# Reshaping a nanobody against a MarR family regulator

A glycine at the end of a helix leaves a stretch of backbone unshielded by any side chain, flanked by a glutamate and a leucine. It belongs to the binding site studied here, on a DNA-binding transcriptional regulator of the MarR family from Bacillota. The binder is a 116-residue nanobody. All structures and binding effects below come from calculation, and none from experiment.

Target sequence: MQGLLQRFFSLHRPLLSKLNELLGEYNLSYSLWQVILYLKNNQPSSLVDIANYYDIEKPSITRRVHRLEEGLIVKTISGKDRREKIIELTEIGEELYKVCRERITELENNVVRDISENDQISTFETLTKIQKNITNEKEI

Starting nanobody: QVQLVESGGGLVQPGGRLRLSCAASGFTFSLATLQWYRQSPGTERELVAAIIIKLDKADYGDSVKGRFTISRDNAKTTVYLEMNSLKPEDTATYYCSAWDVEGKYWGRGTQVTVSS

Predicted starting complex, target first:
């Protein structure tokens, strides 16, 4: 499909801008939100797992986690294995996730207004398949 | 340019009360997380209480739950720590701290001494 990449990139900046504006009301950025979102779905987690999931350098994830710990949103859990730092959301972090999730869902609903439910489902499934093709690419 | 100024510390007998204040400026108060920490000589700084201003949600360290209350006055950009049923173990320098997406900021601290 010619022009597919241009279409994806043309959506990225305005969507990210709206997300940062929304998250800024809660003293967050999209980069901090990515950690919160990952933990909500995968906690307890190592920093390496988060870095691998987003394909982001571990030092960047480490910095984000440190800032969230300073804000009492994330905490380190003590375990027997001292090899890697293991983290999870605090009660404050869980509440912040809940509030921000509701606001993000409102944004998502507005973004897809006047688009049929069938097209929304088809788009979601298609994007998932495209993501798998990108991440499982052996030919390149 | 961030400024956090604590006041209200002092000497008090066991079982007494104190109210600490932290006047804040130089950041967007309504979006911040405001925190009280304390530190005794030879120990690490420990979290006492925190409030997320936007959510009006507070959290407390286990050793002070039920005795201390954090609150704020948005118009004065001031956070308070109401300390009741004070014990000698509460003797420490109390620090106000603010957290936002850009960084973490600290006040100079105010001394609280609980002694007979």
């Amino acid at each position: 499909m010619q022009g597919l990449l241009q279409r994806f990139f043309s959506l990225h900046r305005p969507l990210l801008s709206k997300l940062n504006e929304l998250l800024g009301e809660y003293n967050l950025s999209y980069s901090l939100w990515q950690v919160i979102l990952y933990l909500k779905n995968n906690q307890p987690s190592s920093l390496v797992d988060i870095a691998n999931y987003y394909d982001i350098e571990k030092p960047s994830i480490t910095r984000r986690v440190h800032r969230l710990e300073e804000g009492l949103i994330v905490k380190t859990i003590s375990g027997k294995d001292r090899r890697e730092k293991i983290i999870e959301l605090t009660e404050i972090g869980e509440e912040l996730y809940k509030v921000c999730r509701e606001r993000i869902t409102e944004l998502e609903n507005n973004v897809v207004r006047d688009i049929s439910e069938n097209d929304q489902i088809s788009t979601f499934e298609t994007l998932t398949k495209i993501q798998k093709n990108i991440t499982n690419e052996k030919e390149i | 340019q961030v400024q956090l100024v604590e006041s209200g510390g002092g000497l008090v007998q066991p079982g007494g009360r104190l109210r600490l204040s932290c006047a804040a400026s130089g950041f967007t108060f309504s979006l911040a997380t405001l925190q009280w920490y304390r530190q005794s000589p030879g120990t690490e700084r420990e979290l006492v209480a925190a409030i997320i201003i936007k959510l009006d949600k507070a959290d407390y360290g286990d050793s002070v739950k039920g005795r201390f209350t954090i609150s704020r006055d948005n118009a004065k950009t001031t956070v308070y720590l109401e300390m009741n049923s004070l014990k000698p173990e509460d003797t420490a320098t109390y620090y106000c701290s603010a957290w936002d997406v850009e960084g973490k900021y600290w006040g100079r601290g105010t001394q609280v001494t609980v002694s007979s």

Residues are numbered sequentially along each chain, not by an antibody scheme. At the outset, the nanobody's CDR3 lies against the target segment from Arg67 to Ile73, which includes that glycine, Gly71, and also reaches Asn27. CDR1 meets the target's Glu25, Asn27, Glu70 and Leu72, while CDR2 faces Tyr26, Ile92 and Glu95. Each round makes one or more swaps in the incumbent, the best design so far, and is judged against it.

## 1. Lys104Gln

With Lys104Gln in CDR3, predicted affinity falls. The lysine rests against the target's Glu70 and hydrogen-bonds to its backbone. Glutamine can also donate a hydrogen bond, but it is shorter and uncharged, and the variant cannot be placed reliably on the target. Reach or positive charge may therefore matter beside this acidic residue. Lys104 stays.

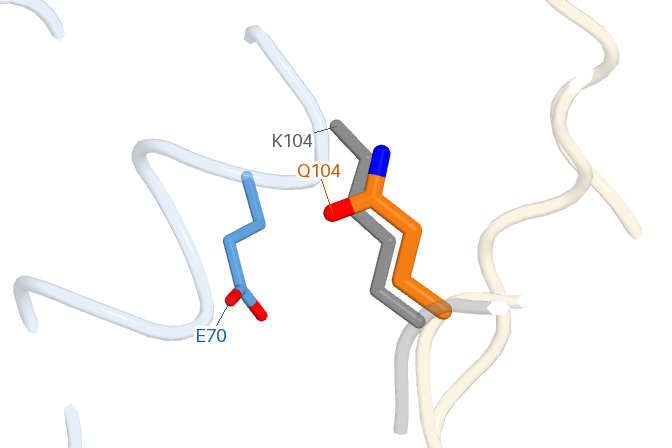
Lys104Gln beside the target's Glu70, with the old side chain in gray, the new one in orange and target residues in blue. These views use one predicted model apiece and draw its polar contacts as dashes; the description keeps to bonds found in a majority of the models.

## 2. Asp100His

Asp100His, also in CDR3, leaves predicted affinity about level. The aspartate only grazes the target's Asn27, whereas the histidine variant forms a hydrogen bond from its own backbone to the target's Arg67. Such a bond needs no particular side chain, and it brings no evident advantage here. The incumbent is unchanged.

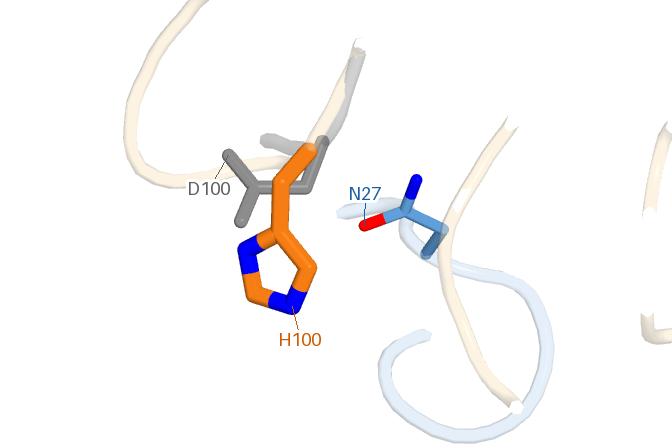
Asp100His near the target's Asn27.

## 3. Trp99His

The CDR3 swap Trp99His comes out far behind in the prediction. Tryptophan spreads across the target's Arg67, Glu70, Gly71 and Ile73 and donates a hydrogen bond to the Arg67 backbone. Histidine keeps a ring NH but offers much less surface, and no dependable binding arrangement emerges. The broad indole probably suits the opening that the glycine leaves, so Trp99 is retained.

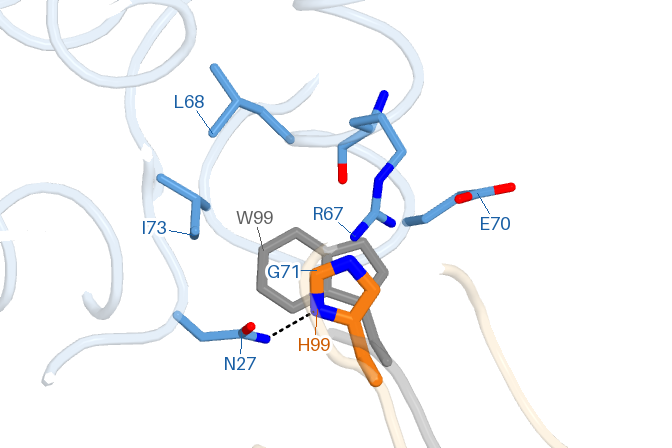
Trp99His among the target's Asn27, Arg67, Glu70, Gly71 and Ile73.

## 4. Trp99Tyr

Trp99Tyr makes a far poorer predicted binder. Tyrosine is larger than histidine, yet the model again fails to settle on a complex. Its single ring is narrower than an indole, and its hydroxyl lies in a different place from the NH that bonds to the target's Arg67 backbone. Aromatic character alone appears insufficient, and the tryptophan remains.

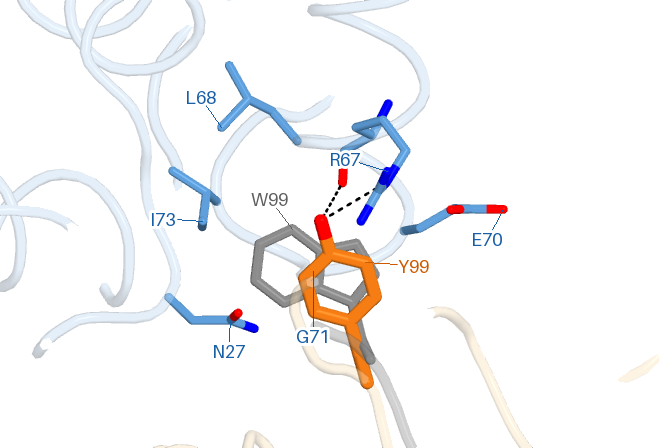
Trp99Tyr with the target's Arg67, Glu70, Gly71 and Ile73.

## 5. Glu102Leu

Glu102Leu in CDR3 is expected to reduce affinity. The glutamate makes only slight contact with the target's Arg67, but with leucine the binding geometry becomes uncertain. So slight a contact hardly explains the loss, although a negative charge near the arginine might help at a distance. The swap is dropped.

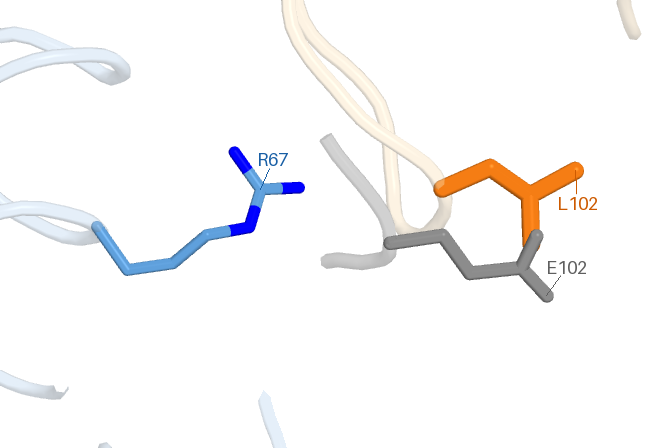
Glu102Leu near the target's Arg67.

## 6. Ala58Thr

The nanobody with Ala58Thr in CDR2 is more likely to bind, by the model. Neither alanine nor threonine keeps up any contact with the target, so the interface offers no direct explanation. Threonine favors extended backbone conformations and might steady the strand carrying the binder's Lys57 and Asp59, but that is conjecture. This design becomes the incumbent.

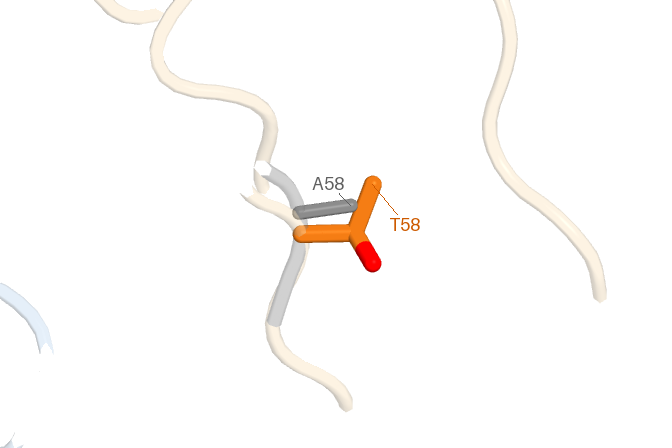
Ala58Thr, with no target residue close enough to be drawn.

## 7. Thr33Asn

Thr33Asn in CDR1 comes out roughly even in the prediction. Threonine just brushes the target's Gly71, while asparagine hydrogen-bonds to that residue's backbone. Elsewhere, the binder's Leu55 gains contact with the target's Val99, but the binder's Val101 loses its backbone hydrogen bond to Asn27. The gains and the loss may cancel, and Thr33 is kept.

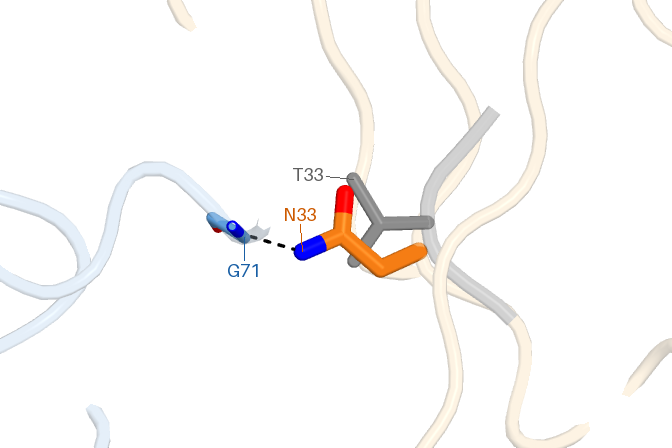
Thr33Asn beside the target's Gly71.

## 8. Asp59Trp

Predicted affinity falls sharply with Asp59Trp in CDR2. In the incumbent, the aspartate hardly reaches the target's Ile92, whereas tryptophan lies against it. That looks like a useful hydrophobic pairing, so the contacts do not account for the result. The large ring may be awkward to accommodate among neighboring residues. Asp59 stays.

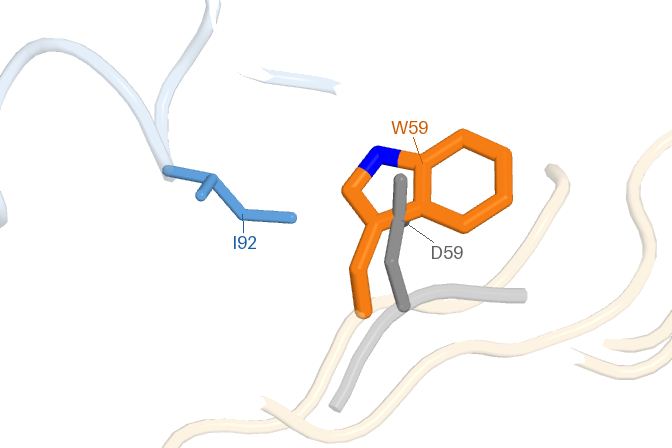
Asp59Trp next to the target's Ile92.

## 9. Gln35His and Glu102Trp

Together, Gln35His in CDR1 and Glu102Trp in CDR3 leave the nanobody much less likely to bind, by the model. Gln35 hydrogen-bonds to the backbone of the target's Glu70 and leans on Leu72, while Glu102 lightly meets Arg67. The double variant has no trustworthy placement. Histidine may miss the bond that the flexible glutamine makes, and tryptophan removes the same charge that leucine did in round 5. Their shares of the loss cannot be separated, and neither is kept.

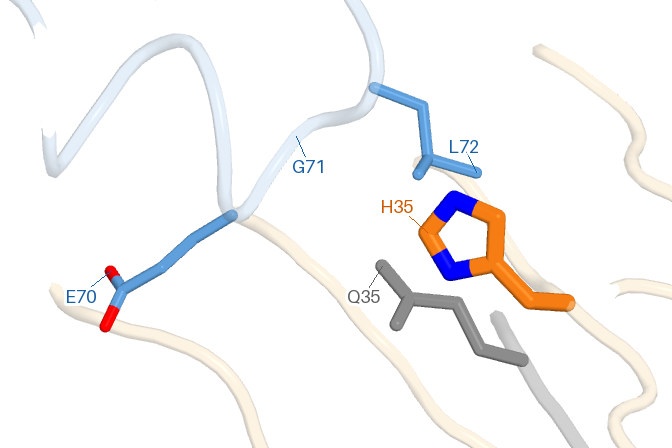
Gln35His, one of this round's two swaps, with the target's Glu70, Gly71 and Leu72.

## 10. Leu31Ile and Val101Gln

Pairing Leu31Ile in CDR1 with Val101Gln in CDR3 is expected to enhance affinity. Leucine touches the target's Glu25, whereas isoleucine sits against Asn27, and both bond to Asn27 through their backbone. Glutamine preserves valine's contact with Asn27 and its backbone hydrogen bonds to Asn27 and Arg67, and its amide adds a bond to the backbone of the target's Leu28. The binder's Leu55 also gains contact with the target's Val99. A closer fit around Asn27 is a plausible cause, but neither swap can be credited alone. Both enter the incumbent.

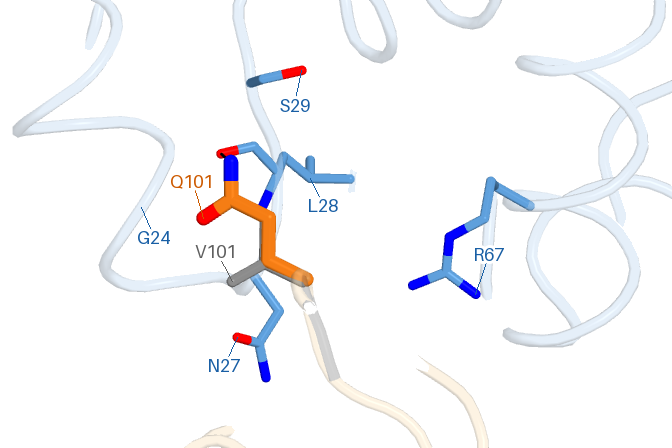
Val101Gln, one of this round's two swaps, near the target's Gly24, Asn27, Leu28 and Arg67.

## 11. Gln101Ile

Gln101Ile is neither a better nor a poorer predicted binder. Isoleucine replaces the hydrogen bond to the target's Leu28 with a nonpolar contact to the same residue, and the binder's backbone bonds to Asn27 and Arg67 persist. Farther away, the binder's Lys57 loses contact with the target's Glu91. The glutamine's amide thus seems dispensable, which cautions against crediting it with the previous gain. Gln101 remains in the incumbent.

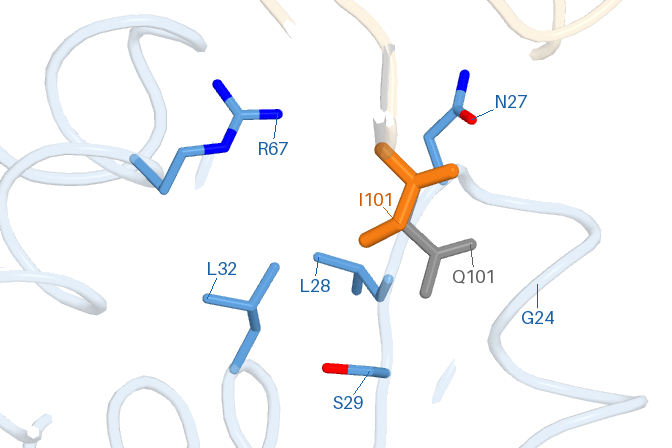
Gln101Ile with the target's Gly24, Asn27, Leu28 and Arg67.

## 12. Trp99Asp

Trp99Asp is expected to reduce affinity greatly. By now the tryptophan touches the target's Asn27 as well as Arg67, Glu70, Gly71 and Ile73, and it still bonds to the Arg67 backbone. With aspartate, the model finds no convincing complex. This small acid can neither cover that surface nor donate the bond, and it would bring negative charge toward Glu70. As with histidine and tyrosine, losing the indole is the likely problem, and Trp99 stays.

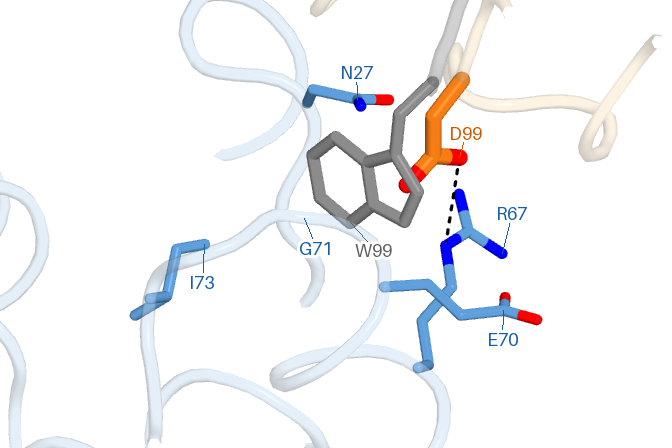
Trp99Asp among the target's Asn27, Arg67, Glu70, Gly71 and Ile73.

## 13. Asp100Thr

Asp100Thr comes out ahead in the prediction. In this background, aspartate and threonine both hydrogen-bond to the target's Arg67 through their backbone. The differences lie elsewhere: the binder's Trp99 gains a backbone bond to the target's Asn27, while Ile31 loses one. Since histidine also removed the charge without benefit, threonine's compact, branched shape may be what helps, perhaps by adjusting the loop. Thr100 is carried forward.

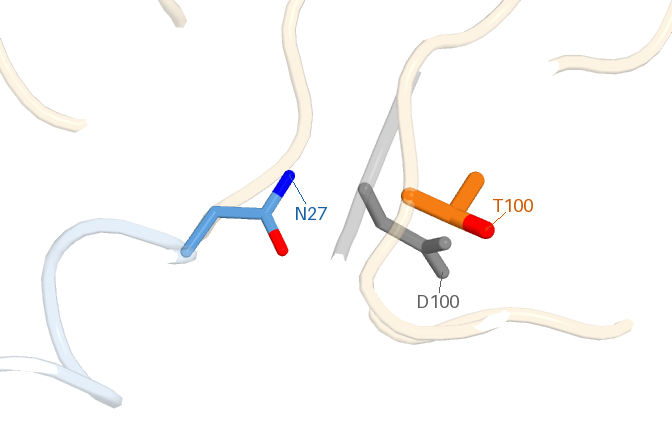
Asp100Thr near the target's Asn27.

## 14. Gln101Trp

Predicted affinity holds about steady with Gln101Trp. In the incumbent, the glutamine now bonds to the backbone of the target's Gly24, touches Asn27 and bonds to it through its own backbone. Tryptophan gives up the Gly24 bond, keeps the Asn27 interactions, and adds contact with Leu28 and a backbone bond to Arg67. Very different side chains fare alike here, suggesting that the main chain does much of the work. Glutamine is retained.

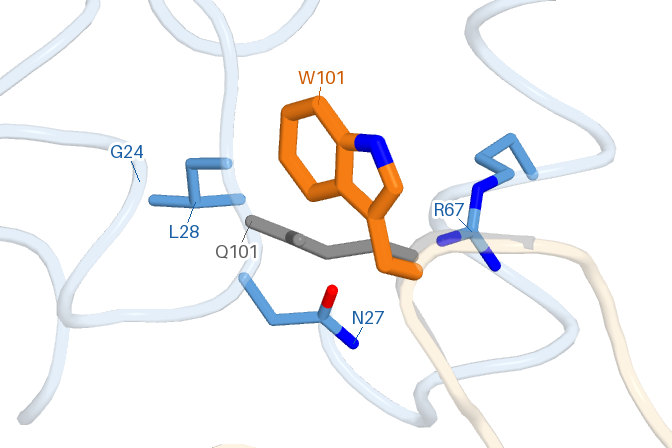
Gln101Trp with the target's Gly24, Asn27, Leu28 and Arg67.

## 15. Ile52Thr

Ile52Thr in CDR2 is about as likely to bind as the incumbent, by the model. Isoleucine rests on the target's Ile92, which the smaller, polar threonine only skims. The binder's Asp59 loses its own contact with Ile92, while Leu55 gains one with the target's Glu95. Full isoleucine bulk appears unnecessary, but the swap offers no advantage and is set aside.

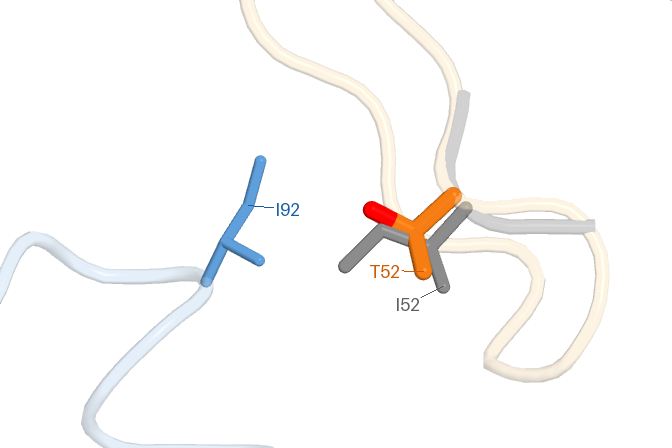
Ile52Thr beside the target's Ile92.

## 16. Ile52Val

With Ile52Val, predicted affinity rises. Valine maintains the contact with the target's Ile92 despite being a carbon shorter. The binder's Asp59 again loses contact with Ile92, but since that also happened with threonine, it cannot alone explain the gain. Valine has roughly threonine's shape with a methyl in place of the hydroxyl, so a side chain both small and nonpolar probably fits best. This design becomes the incumbent.

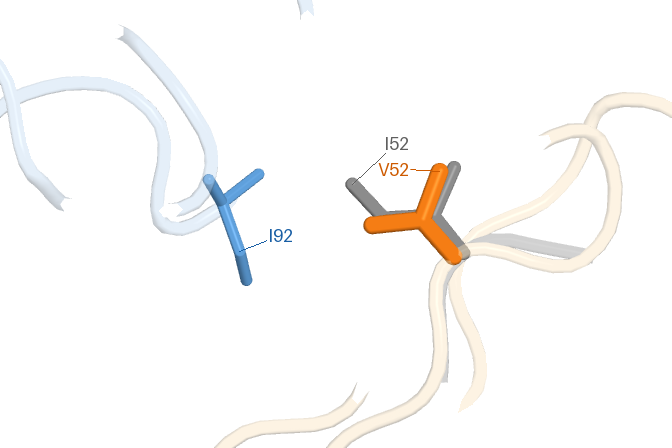
Ile52Val beside the target's Ile92.

## The resulting design and what the target favors

The best design overall carries Leu31Ile, Ile52Val, Ala58Thr, Asp100Thr and Val101Gln. It is a far better predicted binder than the starting nanobody, and its interface is modelled with confidence.

Final nanobody: QVQLVESGGGLVQPGGRLRLSCAASGFTFSIATLQWYRQSPGTERELVAAIVIKLDKTDYGDSVKGRFTISRDNAKTTVYLEMNSLKPEDTATYYCSAWTQEGKYWGRGTQVTVSS

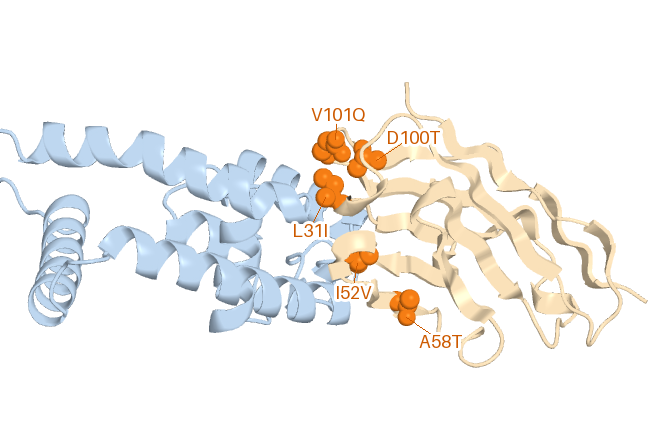
The whole final complex, with the target in pale blue, the binder in pale orange and side chains that differ from the start as orange spheres.

Above all, the predictions favor tryptophan at binder position 99, covering the target's Asn27, Arg67, Glu70, Gly71 and Ile73 and bonding to the Arg67 backbone. The main chain of binder residues 99 to 101 supplies hydrogen bonds to Asn27 and Arg67. Threonine is preferred at 100, while 101 accepts glutamine, isoleucine or tryptophan. The target's Glu70 backbone takes hydrogen bonds from the long donors Lys104 and Gln35, although Gln35 was never varied alone.

Around this core, the modelled interface uses aliphatic side chains: the binder's Ile31 against Glu25 and Asn27, framework Leu47 against Leu72, a small valine at 52 against Ile92, and Leu55 against Tyr26, Glu95, Leu96 and Val99. The binder's Lys54 lies along Tyr26, and Lys57 now forms its salt bridge with Glu91 instead of Glu95. Positions 47, 54, 55 and 57 remain untested. Threonine is favored at 58 without touching the target.

The predictions argue against replacing Trp99, exchanging Lys104 for glutamine, making Glu102 hydrophobic or putting tryptophan at 59, even though Asp59 ends up near the like charge of the target's Glu91. On this surface, an added contact does not by itself improve predicted binding, and the changes favored are modest ones that leave the tryptophan and its neighboring backbone bonds in place.